Engineer: The target is a restriction endonuclease from Gammaproteobacteria: MMHWLRQWFKKNDKDSNWIADVSIAGLQHYRGNDLAELIKIGDELQLAQQPDNQHDAHAIVVLWHNNKIGYIPRALAKEINQQIESGVPIAAKIIDLNSVRFGRKWIKIRLSARA

The starting antibody Fv, numbered sequentially along each chain, is: VH: QVQLPESGPRLVKPSETLSLTCSVSGESISSRYRIWTWIRQHPGKGLEWIGNIAANRLTGYSPSLKTRLTISIDTSKNQFYLRLNSATAADTAVYYCARLQKEYDEDGDEQVNMSVWGQGTTVTVSS VL: DIVMTQSPLSLPVTPGEPASISCRSSQSLLDSDGKNYLDWYLQKPGQSPQLLIYLGSNRFSGVPDRFSGSGSGTYFTLKISRVEAEDVGVYYCMQIYTPLFTFGQGTKVEIK

Analyst: Every structure and outcome here comes from computational prediction rather than an assay.

Engineer: The first variant has heavy glycine in place of Leu58, glutamine in place of Gly60, valine in place of Tyr104 and serine in place of Gly108. What do those positions touch, and what happens?

Analyst: Leu58 rests on target Trp8, which Gly60 grazes. Tyr104 lies against target Ala20, Val22 and Leu76, forming backbone hydrogen bonds with Asp21 and Ser23, while Gly108 skims target Pro73, Ala75 and Leu76. Predicted affinity decreases, and no reliable pose emerges. Lost hydrophobic contact could be responsible, but the substitutions cannot be separated.

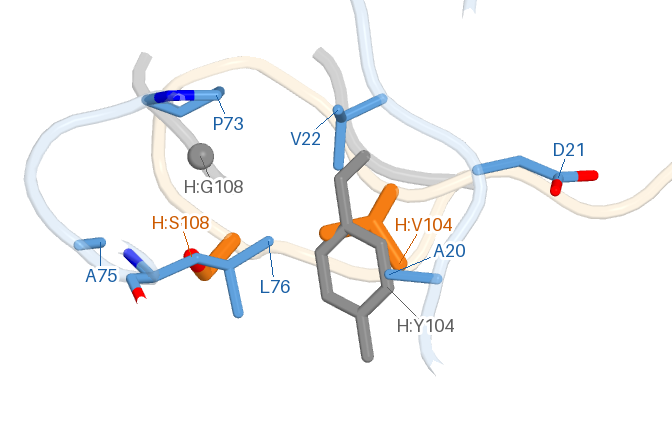
Heavy valine in place of Tyr104 and serine in place of Gly108 near target Ala20, Val22 and Leu76, with old side chains gray, new ones orange and target residues blue. Throughout, dashed lines are the polar contacts of just the one model drawn; the description keeps to bonds found in a majority of the models.

Engineer: What about phenylalanine in place of both heavy Tyr104 and heavy Leu100, which brushes target Trp4 and Leu5?

Analyst: Predicted affinity is essentially unchanged, so the parent stays. Phe100 settles against target Leu5 and Phe9, but Phe104 holds no consistent contact, and heavy Glu27 loses its salt bridge to target Arg110. Gains and losses may cancel.

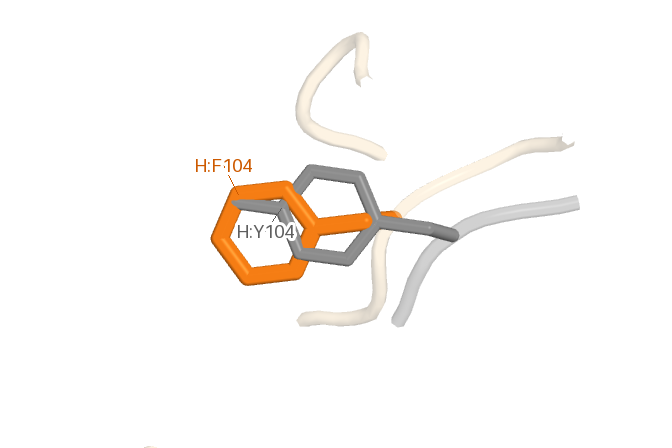
Heavy phenylalanine in place of Tyr104, with the old binder laid onto the new pose and no target residue close enough to draw.

Engineer: On the light chain, take tryptophan in place of Ser61, which contacts target Trp106, and glycine in place of Ile96, which hydrogen-bonds to target Trp4.

Analyst: The variant is expected to bind about as well as the parent, which stays. Trp61 additionally reaches target Ser99 and Val100. Gly96 keeps the hydrogen bond, which runs through the backbone and needs no side chain.

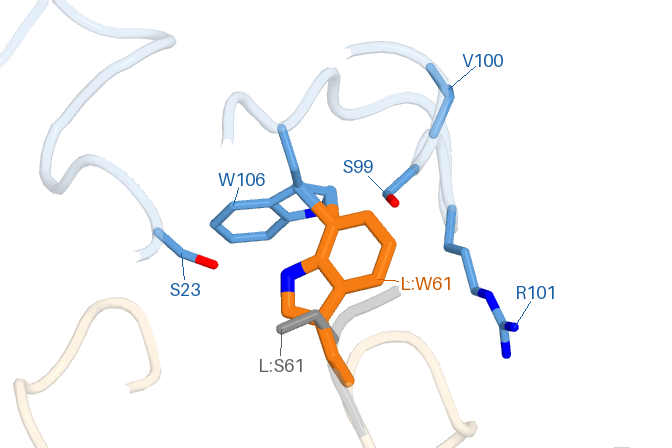
Light tryptophan in place of Ser61 near target Ser99, Val100 and Trp106.

Engineer: In heavy CDR-H1, Ser30 grazes target Asp15 and Ser31 grazes target Arg110. How about tyrosine in place of Ser30 and glycine in place of Ser31?

Analyst: Predicted affinity increases, and this becomes the parent. Tyr30 lies against target Lys14, Gly31 skims Asp15, and heavy Arg32 no longer sits close to the like charge of target Lys11. A ring against lysine's long side chain and reduced repulsion could both help.

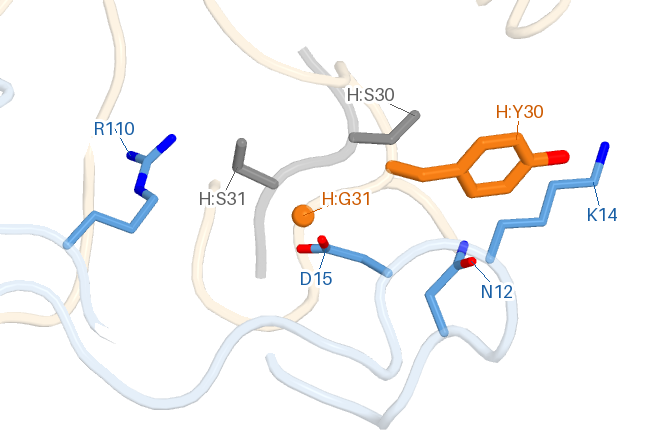
Heavy tyrosine in place of Ser30 and glycine in place of Ser31 near target Lys14, Asp15 and Arg110.

Engineer: Next is heavy isoleucine in place of Thr59, at the edge of target Trp8, with glycine in place of Gln101, which hydrogen-bonds to target Asp21.

Analyst: The pair is predicted to stabilize the complex and is carried forward. Ile59 still only grazes Trp8, Gly101 has no lasting contact, and light Ser61 gains a hydrogen bond to target Lys108. Trading one hydrogen bond for another does not obviously explain the gain.

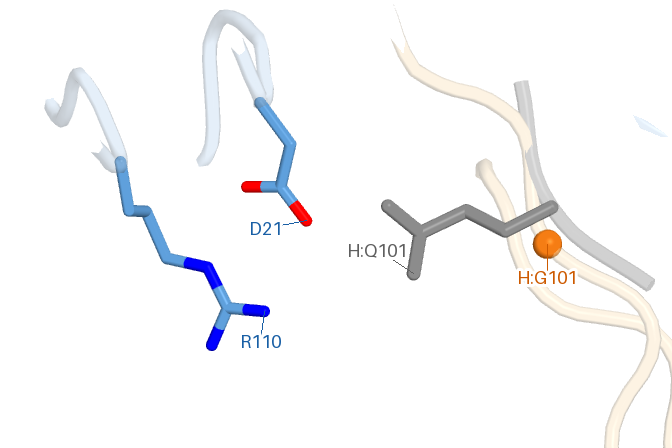
Heavy glycine in place of Gln101 near target Asp21 and Arg110.

Engineer: Light Asp31 contacts target Met2, and light Thr98 brushes target Trp4. What comes of tyrosine in place of Asp31 and lysine in place of Thr98?

Analyst: Predicted affinity holds level, and neither is kept. Tyr31 covers both target Met1 and Met2, while Lys98 stays peripheral. A ring suits methionine, but the pair shows no net benefit.

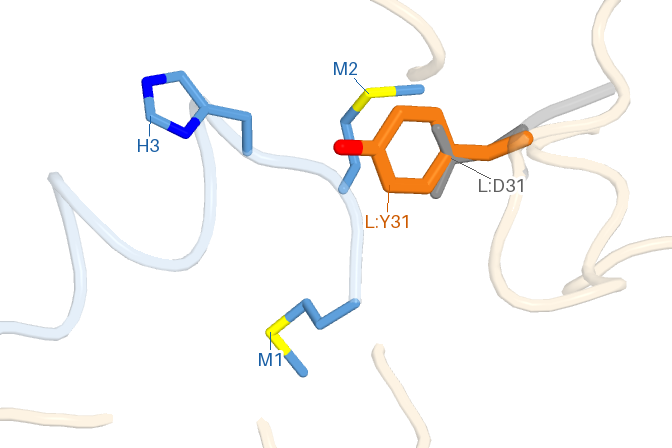
Light tyrosine in place of Asp31 near target Met1, Met2 and His3.

Engineer: Consider heavy glutamate in place of Asn52, which rests on target Trp8, and valine in place of Gly108, beside target Pro73 and Ala75.

Analyst: This is expected to be a much weaker binder, with no dependable pose. A charge against tryptophan may be costly, or position 108 may need glycine's flexibility. Both variants replacing Gly108 lose a reliable pose, though neither isolates it.

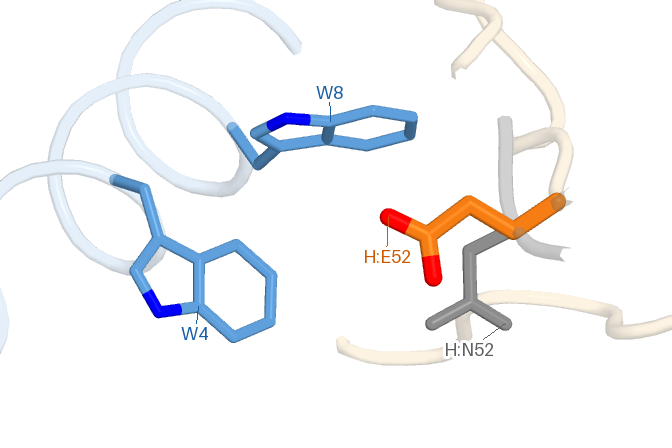
Heavy glutamate in place of Asn52 near target Trp4 and Trp8.

Engineer: Now take heavy phenylalanine in place of Tyr33, histidine in place of Tyr104 and isoleucine in place of Val112, plus light leucine in place of Ser61.

Analyst: In the parent, Tyr33 lies on target Phe9 and Trp18, Tyr104 pairs with the target strand at Asp21 and Ser23, Val112 meets target Leu5, and Ser61 contacts target Trp106 and Lys108. Predicted affinity stays about the same, so the parent stands. Phe33 adds target Ile19, Ile112 adds Met1, and Leu61 loses the Lys108 hydrogen bond. His104 keeps the backbone pairing and the contacts with Val22 and Leu76. Retaining rings at 33 and 104 probably preserves the fit.

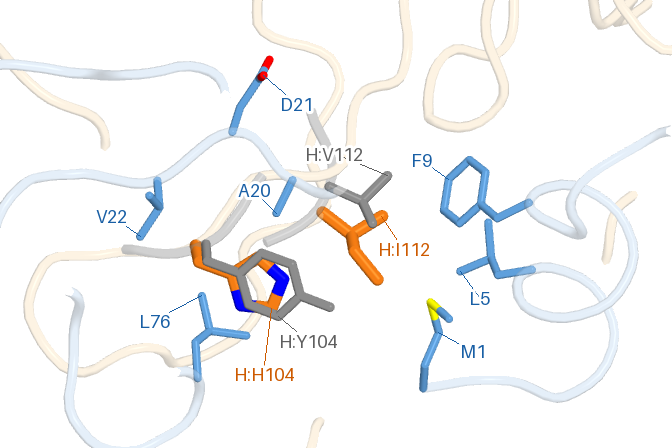
Heavy histidine in place of Tyr104 and isoleucine in place of Val112 near target Met1, Leu5, Val22 and Leu76.

Engineer: What about threonine in place of both heavy Ile59, bordering target Trp8, and heavy Asp105, bordering target Ser23 and Pro73?

Analyst: That is predicted to destabilize the complex and is dropped. Both threonines touch the target only lightly, Thr105 now also reaching Val22. The contacts offer no clear explanation.

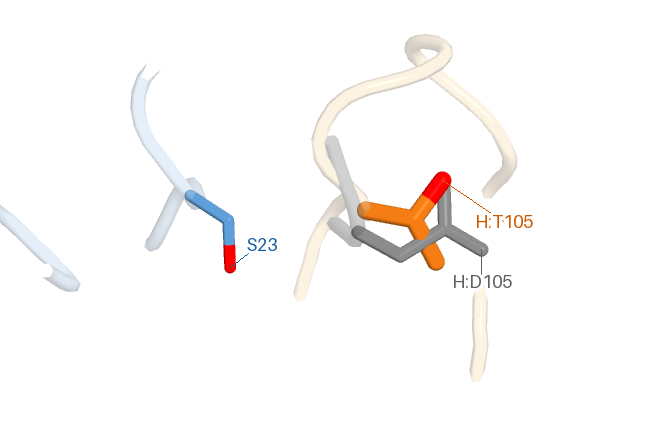
Heavy threonine in place of Asp105 near target Ser23.

Engineer: Another variant has heavy asparagine in place of Leu58 and of Asp107, heavy leucine in place of Gln111, and light tyrosine in place of Asp31.

Analyst: Beforehand, Leu58 rests on target Trp8, Asp107 skims target Pro73 and Ala75, Gln111 has no stable contact, and Asp31 meets target Met2. The variant is expected to be a stronger binder and becomes the parent. The heavy positions keep the same contacts, Tyr31 adds target Met1, and heavy Asn56 gains a hydrogen bond to the backbone of target Lys10. Those additions may help, but Tyr31 appeared earlier without a net gain, so it cannot be credited alone.

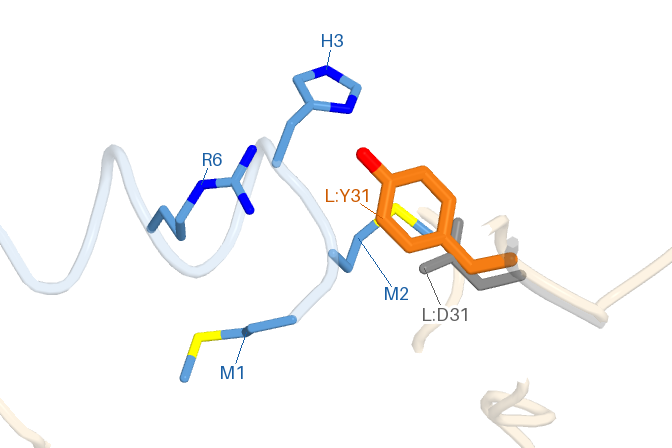
Light tyrosine in place of Asp31 near target Met1, Met2, His3 and Arg6.

Engineer: Heavy Glu106 brushes target Ser23, Ile24, Ala25 and Pro73, and heavy Asn107 brushes Pro73 and Ala75. What does aspartate in place of both do?

Analyst: Predicted affinity decreases sharply. Neither aspartate holds a contact, the pose moves, and heavy Glu27 loses its salt bridge to target Arg110. Earlier parents carried Asp107, so suspicion falls on position 106 or the combination, perhaps through the shape of CDR-H3.

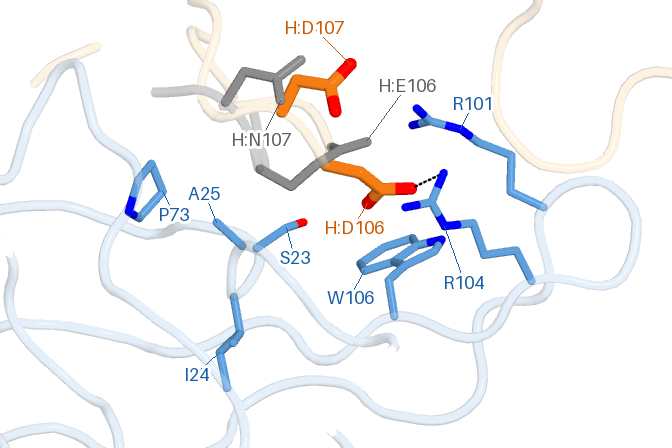
Heavy aspartate in place of Glu106 and Asn107 near target Ser23, Ile24, Ala25 and Pro73.

Engineer: Take heavy glutamine in place of Arg34, serine in place of Ile35, tyrosine in place of Asn52 and tryptophan in place of Asn56.

Analyst: Arg34 contacts target Trp18 and forms a salt bridge with Asp21, though near the like charge of Arg110. Ile35 touches target Trp4, Trp8 and Phe9, Asn52 touches Trp8, and Asn56 hydrogen-bonds to the target backbone at Trp8 and Lys10. Predicted affinity changes little, and the parent remains. In a shifted pose, Gln34 only skims Phe9, while the other three meet Trp8. New contacts elsewhere, including light Leu52 on target Phe102 and light Phe60 on target Trp106, may offset the lost polar bonds.

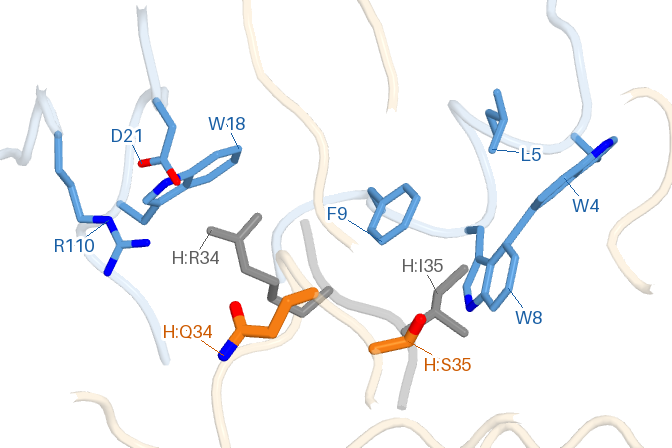
Heavy serine in place of Ile35 and glutamine in place of Arg34 near target Trp8, Phe9, Trp18 and Asp21.

Engineer: How about heavy leucine in place of Tyr33, on target Phe9 and Trp18, with glutamine in place of Glu106, near target Ser23?

Analyst: These are predicted to destabilize the complex greatly. Leu33 keeps Trp18 but exchanges Phe9 for Ala20, while Gln106 retains the same faint contacts. Losing the ring, the negative charge or both could be the cause.

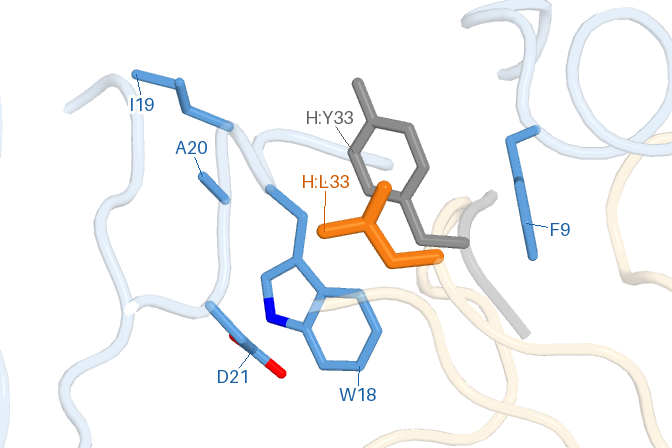
Heavy leucine in place of Tyr33 near target Phe9, Trp18 and Ala20.

Engineer: Suppose the heavy chain has tryptophan in place of Tyr30, glutamine in place of Lys102 and of Asp105, and leucine in place of Val112.

Analyst: The old residues respectively touch target Lys14, Met1 and Phe9, the fringe of Ser23 and Pro73, and Leu5. A far weaker binder is expected. Trp30 and Gln105 have no consistent contact, Gln102 merely grazes Met1, and Leu112 moves to Phe9. The loss probably reflects several contacts loosening together.

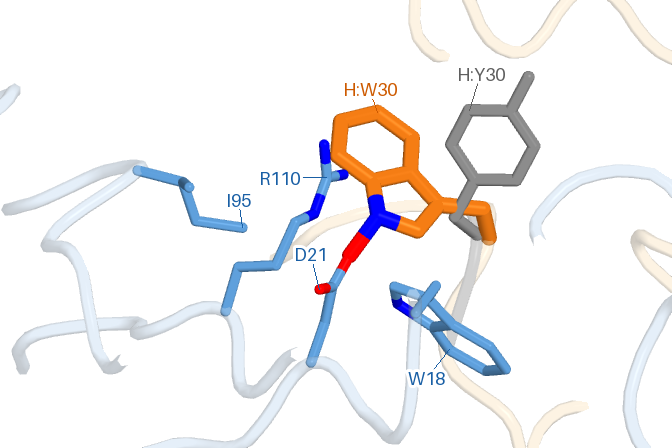
Heavy tryptophan in place of Tyr30, with the old binder laid onto the new pose, shown with target Trp18, Asp21, Ile95 and Arg110.

Engineer: Heavy Arg32 hydrogen-bonds to the backbone of target Phe9 and contacts Lys11 and Asp15. What about tyrosine in place of Arg32, with threonine in place of heavy Asp105, beside target Ser23 and Pro73?

Analyst: Predicted affinity decreases steeply. Tyr32 lies against target Lys11 and Trp18 but lacks the hydrogen bond and the Asp15 contact, which may favor a positive charge. Thr105 remains marginal, though every variant replacing Asp105 has lost ground.

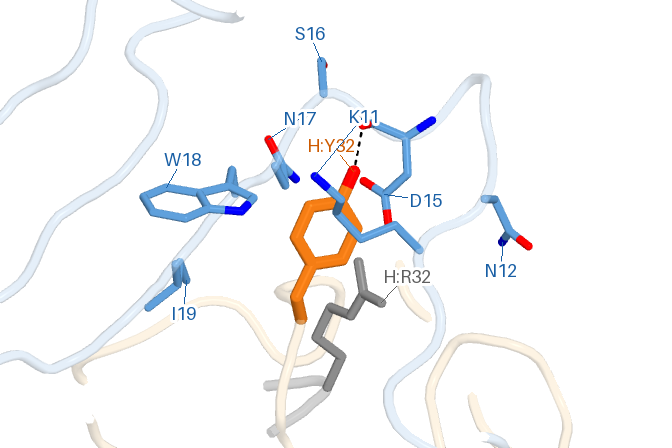
Heavy tyrosine in place of Arg32 near target Lys11, Asp15 and Trp18.

Engineer: And heavy methionine in place of Tyr33, on target Phe9 and Trp18, with valine in place of Ala54, on target Trp8?

Analyst: The variant is expected to be a weaker binder. Val54 keeps Trp8, but Met33 loses Trp18 and only brushes Phe9, Ile19 and Ala20. Together with the leucine and phenylalanine variants, this suggests that position 33 prefers an aromatic ring.

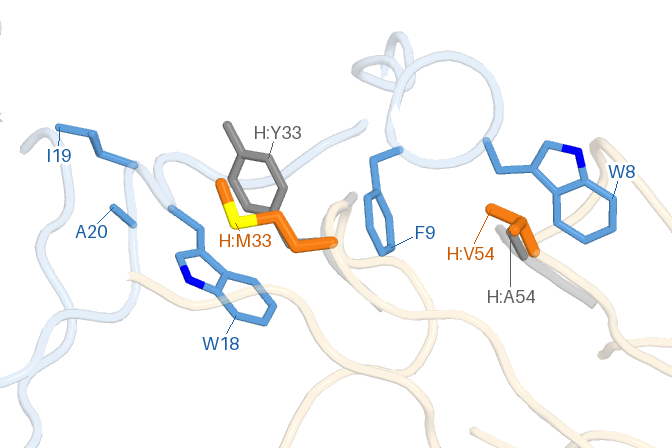
Heavy methionine in place of Tyr33 and valine in place of Ala54 near target Trp8, Phe9 and Trp18.

Engineer: Which design comes out best?

Analyst: The current parent, carrying heavy Tyr30, Gly31, Asn58, Ile59, Gly101, Asn107 and Leu111, plus light Tyr31. It is expected to be a much stronger binder than the start, with moderate confidence in the modelled interface. Its sequence is: VH: QVQLPESGPRLVKPSETLSLTCSVSGESIYGRYRIWTWIRQHPGKGLEWIGNIAANRNIGYSPSLKTRLTISIDTSKNQFYLRLNSATAADTAVYYCARLGKEYDENGDELVNMSVWGQGTTVTVSS VL: DIVMTQSPLSLPVTPGEPASISCRSSQSLLYSDGKNYLDWYLQKPGQSPQLLIYLGSNRFSGVPDRFSGSGSGTYFTLKISRVEAEDVGVYYCMQIYTPLFTFGQGTKVEIK

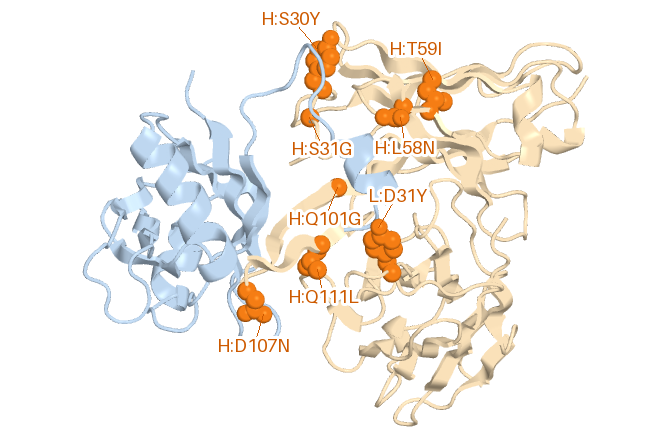
The final complex, with the target pale blue, the binder pale orange and side chains that differ from the start as orange spheres.

Engineer: So what does this target want from a binder?

Analyst: The predictions favor covering its hydrophobic N-terminal stretch. Light Tyr31, Tyr37 and Tyr97 meet target Met2, light Pro99 and Phe101 meet Trp4, and heavy Ile35 and CDR-H2 surround Trp8. They also favor an aromatic ring at heavy 33 against target Phe9 and Trp18, tyrosine at heavy 30 against Lys14, and tyrosine or histidine at heavy 104, whose backbone pairs with target Asp21 and Ser23.

Among charged residues, they favor keeping heavy Arg32 near target Asp15, with salt bridges from heavy Glu27 to target Arg110 and heavy Glu103 to target Lys108. Light 61 and 96 appear tolerant. The substitutions to avoid are nonaromatic side chains at heavy 33, possibly a negative charge at heavy 52, and replacements of heavy Asp105, Glu106 or Gly108, even though those three touch the target only lightly. Each of these preferences is inferred from substitutions made in combination.